User: The target is muconolactone delta-isomerase from Chitinophagaceae: MKKFQAVIHFTMDDSFMNLIPSHRTYINYLINKKIVDSYAVSMESRTVWITINAESKTEADKYLAKSPLYRYWSYHIEELVVYDGQLFRLPTVQYN

The starting design is a 64-residue minibinder: MTKEEFKRKLKELALYYLFSVQGSSSSERYKEELEEFLKENGIEFKVDDDNPKSVLEVLKKVAQ

Folding the sequences together gives this model.
């Protein structure tokens, strides 16, 4: 299992807003399945960052292609050799 | 504020809420901001967390 970072730029039209709820439902499903580790959106550059657990870029791409918003996206995918953050930091129990 | 400024801000708040819905750390913030913005402009609206699409109905009214 490898980690991939999708860097997604999107456009918007009149239909875009109507698709966001179904897109969020799909993303939440992927998060609950631990396929997606993180999802973030910035409107400064209309960018979405999605971190994906997959065996390959091809598999990661297949997850992205199922989003209701896929037709609005222009993106690339990079393999991450390191991914770290507070999610991966648990308190250490000391036995003395 | 102008009618165009109101429409732009309403779309912005609705967009942020819809992206944030279903348990993100920011969803409560945008829900409150949207409700307050509408109230300040004479519109009573309560966000329904079980029906986030209802925000789209307010946008339709404004677009007319």

Where do they meet?

Advisor: The site is largely hydrophobic. On binder helix 1, Leu15, Tyr16, Leu18 and Phe19 cover the target's Phe10, Met12, Phe16, Met17, Ile20, Val41 and Met43. On helix 3, Lys53 and Leu56 rest against target Met17, Asn18 and Pro21. Hydrogen bonds reach target Arg24 and Asn28. All structures and binding effects described here are computed predictions, not experimental measurements.

User: Each trial modifies the running best. What does Leu15Arg, in helix 1, do to the starting design?

Advisor: Computed binding goes down. Leu15 nestles among target Met12, Met17 and Met43, whereas the arginine variant cannot be placed reliably. A charge is probably costly to bury among these greasy side chains, so leucine stays.

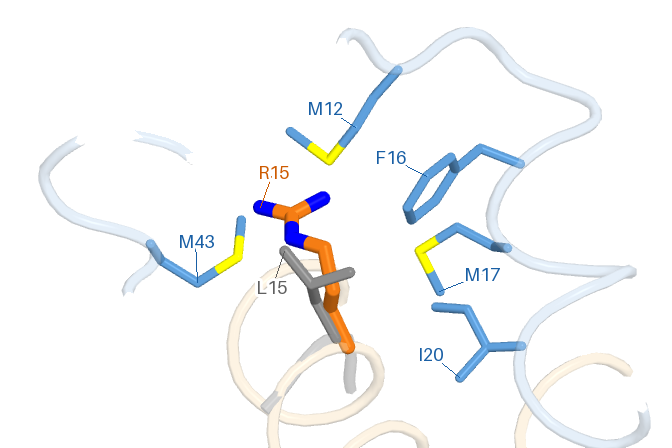
Leu15Arg near target Met12, Met17 and Met43, with the old side chain gray, the new one orange and target residues blue. Each close-up shows one of several predicted models, with close polar atoms joined by dashes; the description keeps to bonds found in a majority of the models.

User: What about Ser25Pro, in helix 2?

Advisor: It is predicted to improve binding and becomes the running best. Neither residue keeps contact with the target, but binder Tyr17 gains packing and hydrogen bonds with target Arg24, while Phe19 loses its contacts with target Ile20 and Arg24. Proline restricts the backbone and may help position the preceding loop.

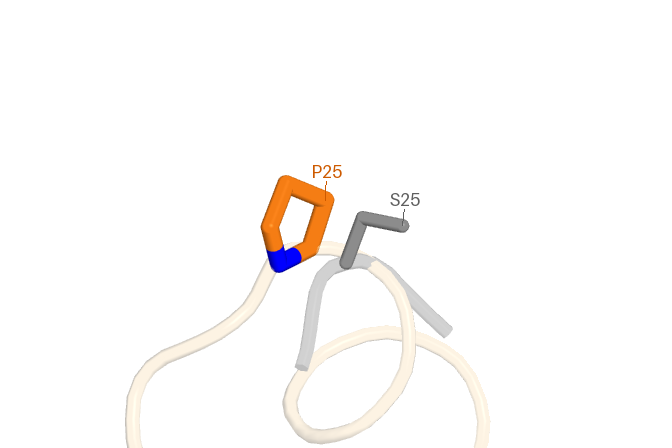
Ser25Pro, with no target residue near enough to draw.

User: How do Phe19Met in helix 1 and Leu56Ile in helix 3 fare together?

Advisor: Computed binding is about unchanged, and neither is kept. Methionine retains target Phe10 and Val41, trades target Phe16 for Ile20, and lacks the backbone hydrogen bond to target Tyr39. Isoleucine holds target Met17 and Pro21 but leaves Asn18. Both remain hydrophobic, which may explain the tolerance.

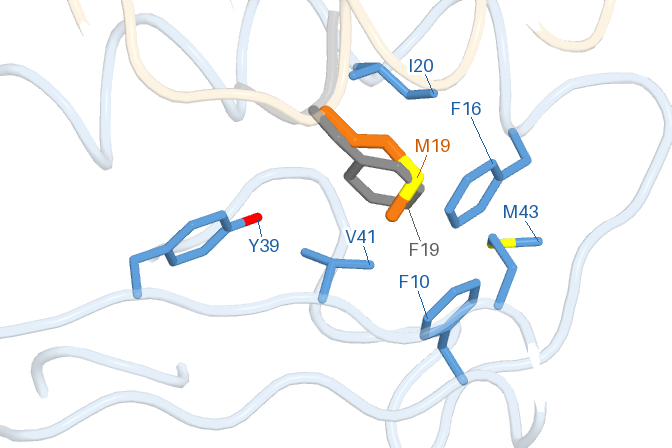
Phe19Met among target Phe10, Phe16, Ile20 and Val41.

User: And Pro52Val with Leu56Tyr, both in helix 3?

Advisor: The pair scores far below the running best. Position 52 shifts from target Arg24 to Pro21, and tyrosine loses Pro21 while adding a hydrogen bond to target Asn18. Binder Leu15 also loses target Met43, and Tyr17 its hydrogen bonds to Arg24. The bulky ring or the missing proline could be disturbing the fit.

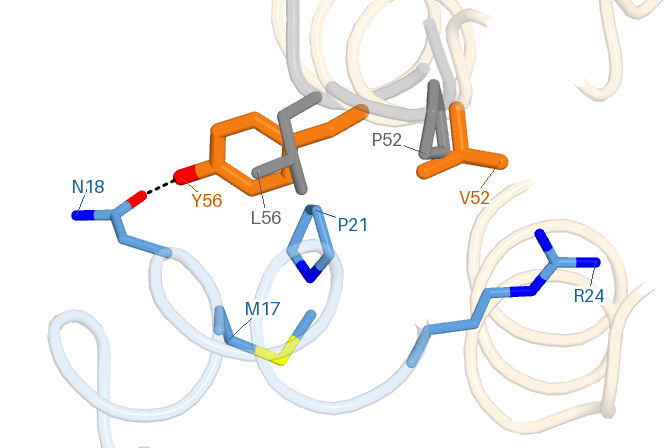
Pro52Val and Leu56Tyr beside target Met17, Asn18, Pro21 and Arg24.

User: What happens with Lys53Glu and Leu56Val, on that same helix?

Advisor: Computed binding goes down. Glutamate lies against target Pro21, which lysine only grazes, but valine gives up target Met17 and Asn18. Despite some new packing elsewhere, binder Tyr17 and Ser20 each lose a hydrogen bond to target Arg24. The trial cannot separate the charge reversal from the smaller side chain.

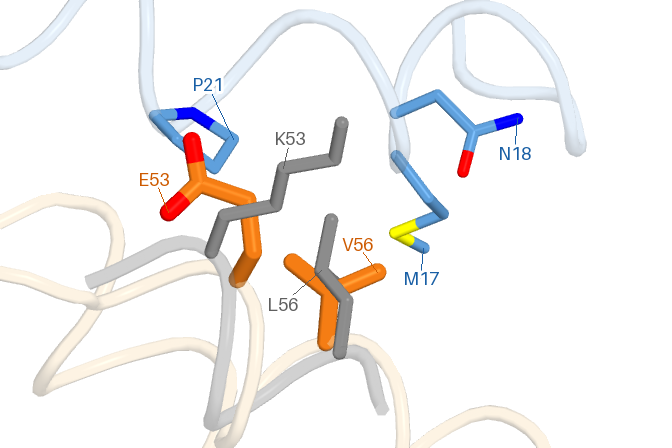
Lys53Glu and Leu56Val near target Met17, Asn18 and Pro21.

User: How about Val21Ile, in the loop after helix 1, with Leu56Trp?

Advisor: They are predicted to impair binding. Isoleucine keeps target Ile31 and Tyr39 and adds Ile27 and Asn28. Tryptophan hydrogen-bonds to the backbone of target Met17 but loses Asn18 and Pro21, and binder Gln22 loses its bond to Asn28. Either larger side chain may displace its neighbours.

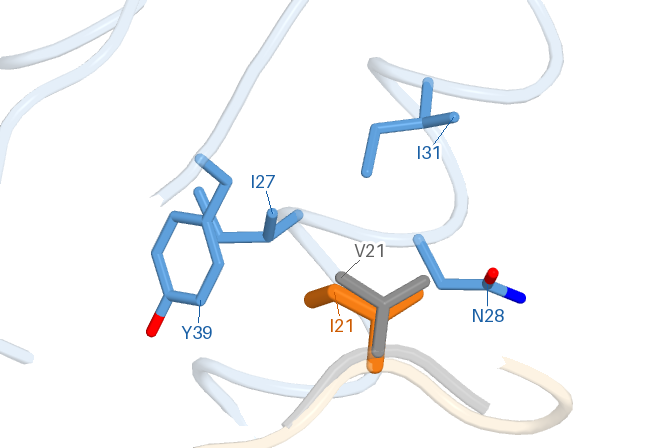
Val21Ile against target Ile27, Asn28, Ile31 and Tyr39.

User: What does Phe19Met do alone?

Advisor: It scores about level with the running best, so phenylalanine stays. Methionine again exchanges target Phe16 for Ile20, this time preserving the backbone bond to target Tyr39. The pocket apparently does not require an aromatic ring.

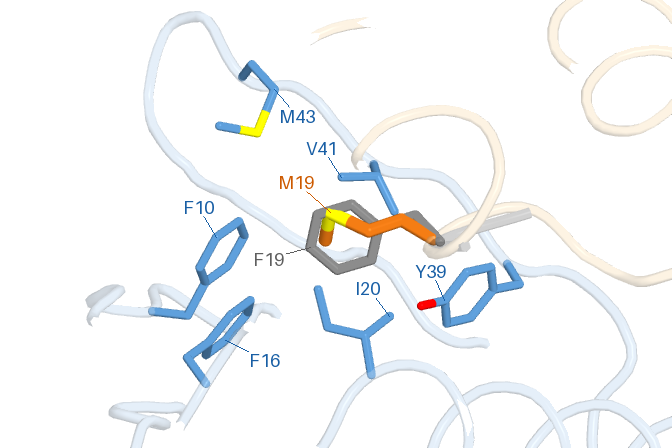
Phe19Met with target Phe10, Phe16, Ile20, Tyr39 and Val41.

User: And Pro25Ala with Asn51Asp, in the loop before helix 3?

Advisor: Computed binding goes down. Neither position has a lasting target contact before or after, yet binder Tyr17 lets go of target Arg24 and Phe19 regains its starting contacts. This reverses the changes seen with Ser25Pro, suggesting that the proline matters, although Asn51Asp may contribute.

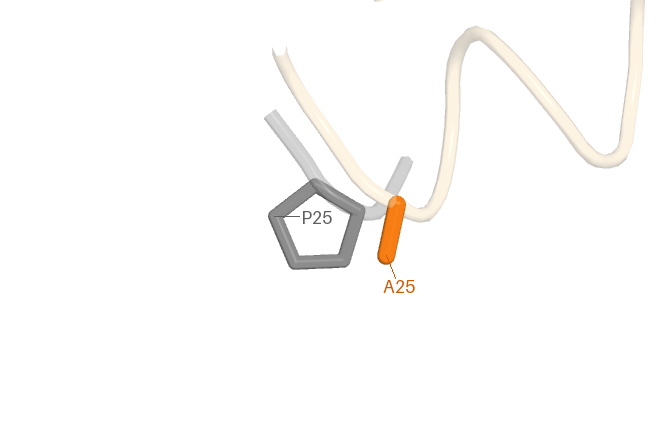
Pro25Ala, with no target residue within drawing range.

User: What comes of Tyr16Met and Phe19Val, in helix 1?

Advisor: Predicted binding holds steady, and neither is adopted. Methionine covers target Met43 as tyrosine does. Valine touches target Ile20 and Val41, losing Phe10, Phe16 and the bond to Tyr39. Both positions seem to accept different nonpolar shapes.

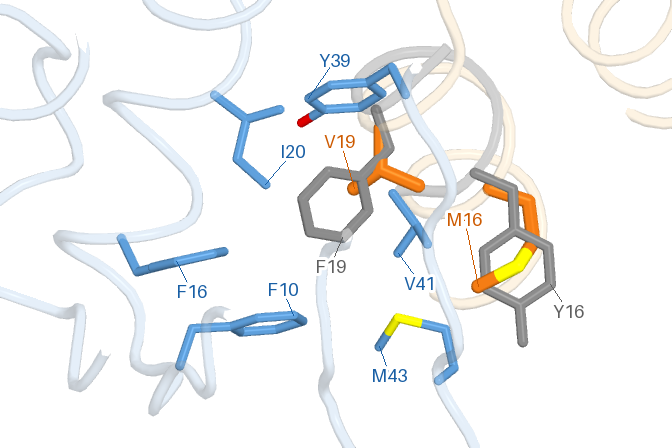
Tyr16Met and Phe19Val near target Phe10, Ile20, Val41 and Met43.

User: What about Leu56Lys?

Advisor: Computed binding goes down sharply. Leucine sits on target Met17, Asn18 and Pro21, but with lysine no dependable bound arrangement emerges. This mostly nonpolar patch probably offers little compensation for stripping water from a charged group.

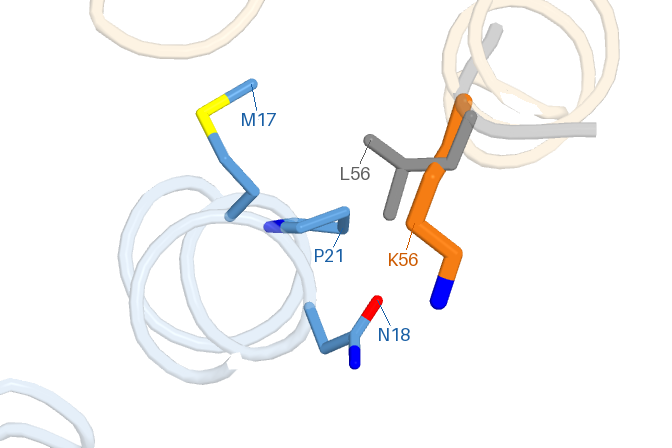
Leu56Lys facing target Met17, Asn18 and Pro21.

User: How does the loop mutation Val21Gln fare?

Advisor: It scores below the running best. Valine packs against target Ile31 and Tyr39, whereas glutamine merely brushes target Arg24 and Asn28. Binder Tyr17 also loses Arg24. A hydrophobic residue here may anchor the loop and support the nearby hydrogen bonds.

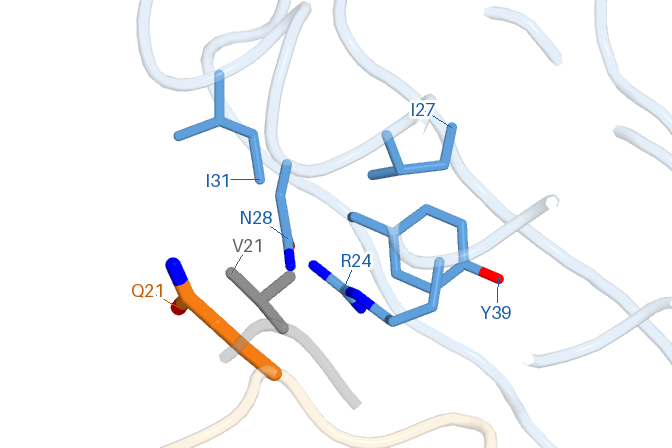
Val21Gln near target Arg24, Asn28, Ile31 and Tyr39.

User: And Tyr16Phe with Ser20Asp, in that loop?

Advisor: The pair is predicted to impair binding. Phenylalanine keeps target Met43. Serine's side-chain and backbone hydrogen bonds to target Arg24 give way to a faint contact, and binder Tyr17 loses Arg24 too. Aspartate might seem a natural partner for arginine, but geometry may matter more than charge here, though neither mutation is tested alone.

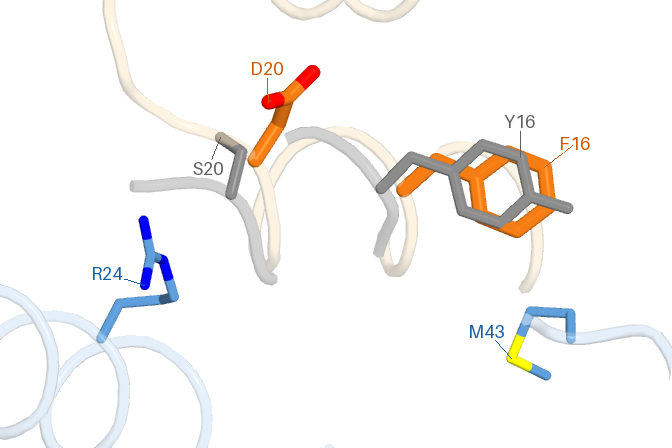
Tyr16Phe and Ser20Asp with target Arg24 and Met43.

User: What do Tyr17Trp, in helix 1, and Leu56Ile do?

Advisor: Computed binding hardly moves, so the running best stands. Tryptophan keeps the packing and backbone bond with target Arg24 but lacks tyrosine's side-chain bond, which may therefore be dispensable. Isoleucine retains target Asn18 and Pro21 while losing Met17.

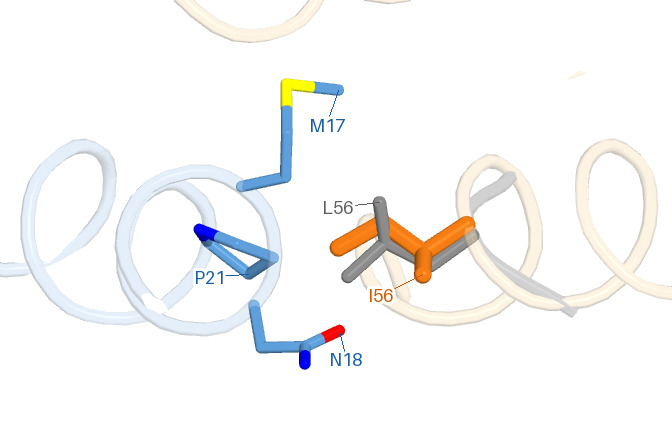
Leu56Ile beside target Met17, Asn18 and Pro21.

User: How about Phe19Leu with Leu56Glu?

Advisor: This variant scores far below the running best. The original residues cover the target's Phe10 pocket and Met17 patch, while their replacements yield no trustworthy complex. Glutamate is the likelier cause, since position 19 tolerates other hydrophobic residues and lysine alone at 56 is strongly disfavored.

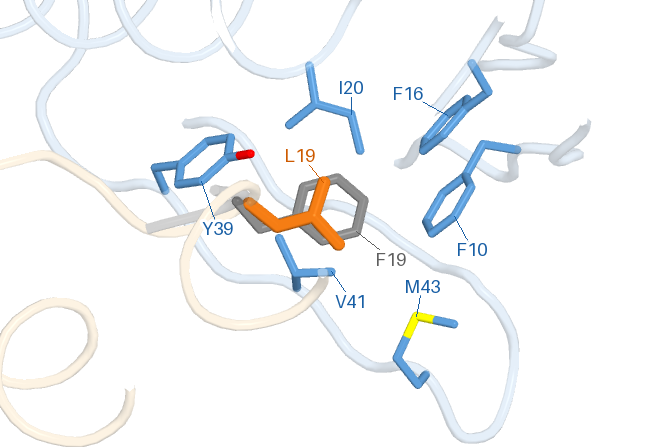
Phe19Leu among target Phe10, Phe16, Ile20 and Val41.

User: What about two loop mutations, Gln22Pro and Glu44Asp?

Advisor: Computed binding goes up greatly, making this the running best. Glutamine's backbone bond to target Asn28 is replaced by proline packing against target Arg24 and Asn28. Binder Val21 gains Asn28, and Pro52 gains target Pro21. Position 44 has no steady contact either way. A stiffer, better-fitting loop is a plausible reason, but the proline's effect is not isolated.

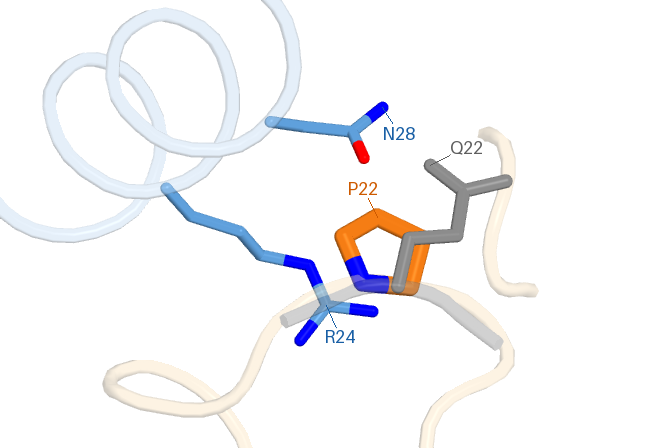
Gln22Pro next to target Arg24 and Asn28.

User: From there, what do Tyr17Val and Ser20Tyr do?

Advisor: They are predicted to impair binding severely. Both original residues hydrogen-bond to target Arg24 through backbone and side chain, and the variant's placement is uncertain. Valine has no hydrogen-bonding side chain, and tyrosine may be too large for serine's space.

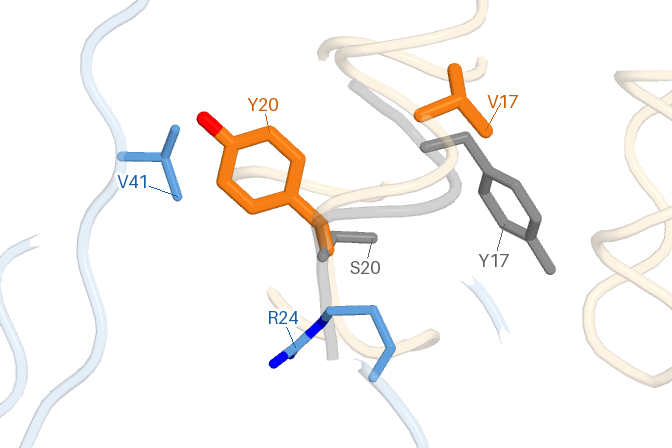
Tyr17Val and Ser20Tyr near target Arg24 and Val41.

User: And Leu59Tyr, in helix 3?

Advisor: It scores about the same as the running best and is not kept. Tyrosine leans on target Met17, which leucine scarcely reaches, but binder Leu56 loses target Pro21. The gain and loss may cancel.

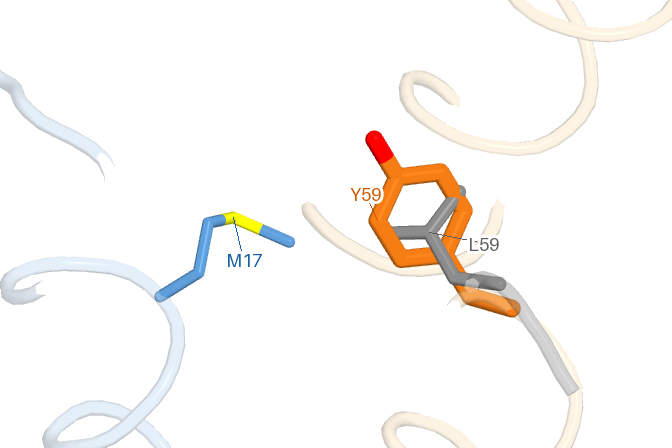
Leu59Tyr beside target Met17.

User: What happens with Leu15Trp and Leu56Gln?

Advisor: Computed binding goes down steeply. Tryptophan keeps the three target methionines and adds target Phe16 and Ile20. Glutamine retains target Pro21 but swaps packing on Met17 and Asn18 for a bond to the Met17 backbone. Crowding at 15 or polarity at 56 could outweigh the added contacts.

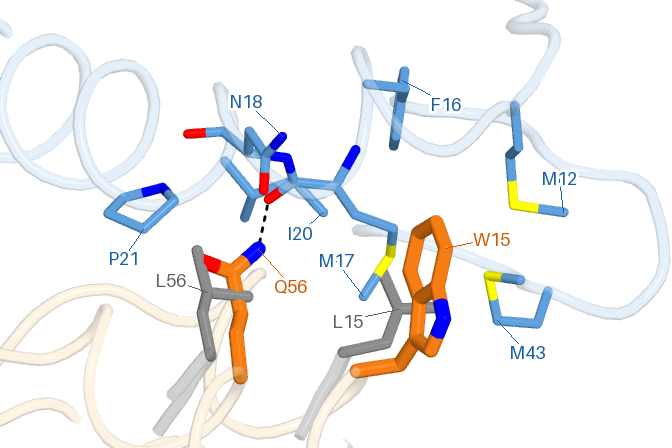
Leu15Trp and Leu56Gln among target Met12, Phe16, Met17, Ile20, Pro21 and Met43.

User: How does Glu32Arg, in helix 2, fare with Leu56Val?

Advisor: The pair scores above the running best, and both are kept. Position 32 has no stable target contact before or after, while valine holds target Met17 and Pro21 and loses Asn18. These contacts do not explain the gain. Valine also appears in the unfavorable pairing with Lys53Glu, so it cannot be credited alone.

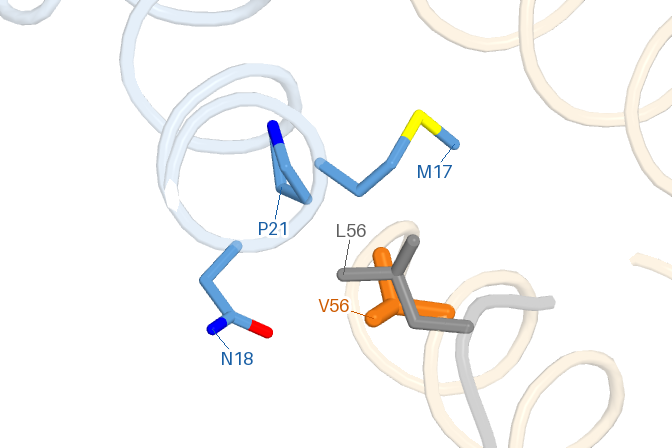
Leu56Val against target Met17, Asn18 and Pro21.

User: Which design is best overall?

Advisor: It carries Gln22Pro, Ser25Pro, Glu32Arg, Glu44Asp and Leu56Val, and scores far above the start, with a confidently predicted interface: MTKEEFKRKLKELALYYLFSVPGSPSSERYKRELEEFLKENGIDFKVDDDNPKSVVEVLKKVAQ

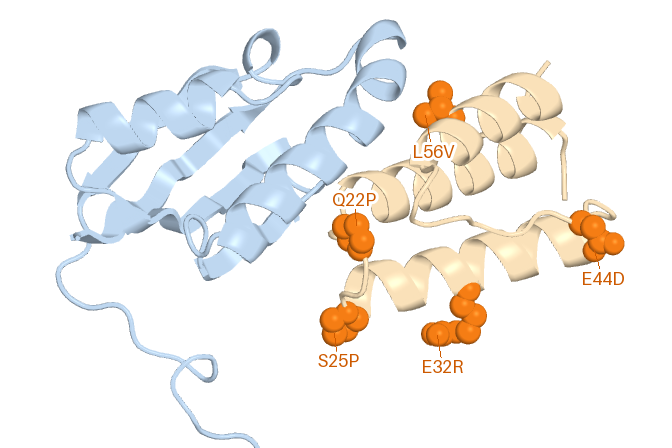
The final complex, with the target pale blue, the binder pale orange and side chains that differ from the start as orange spheres.

User: What does this target want from a binder?

Advisor: The predictions favor a hydrophobic face on helix 1, with Leu15 among the target methionines, Tyr16 on target Met43, Leu18 on target Ile20 and Phe19 against target Phe10, Phe16 and Val41. Positions 16 and 19 accept other nonpolar side chains. Position 56 suits a compact aliphatic residue over target Met17 and Pro21, as does position 21 against target Ile31 and Tyr39.

They also favor surrounding target Arg24 with an aromatic residue at 17, a small hydrogen-bonding serine at 20 and proline at 22, with Pro25 helping indirectly. In the final model, binder Ser27 adds a hydrogen bond to that arginine and Asp49 a salt bridge.

The clearest things to avoid are charge at 15 or 56 and a polar residue at 21. Large aromatics at 15 or 56, glutamine at 56 and replacements for Ser20 are also disfavored, though that evidence comes only from paired mutations.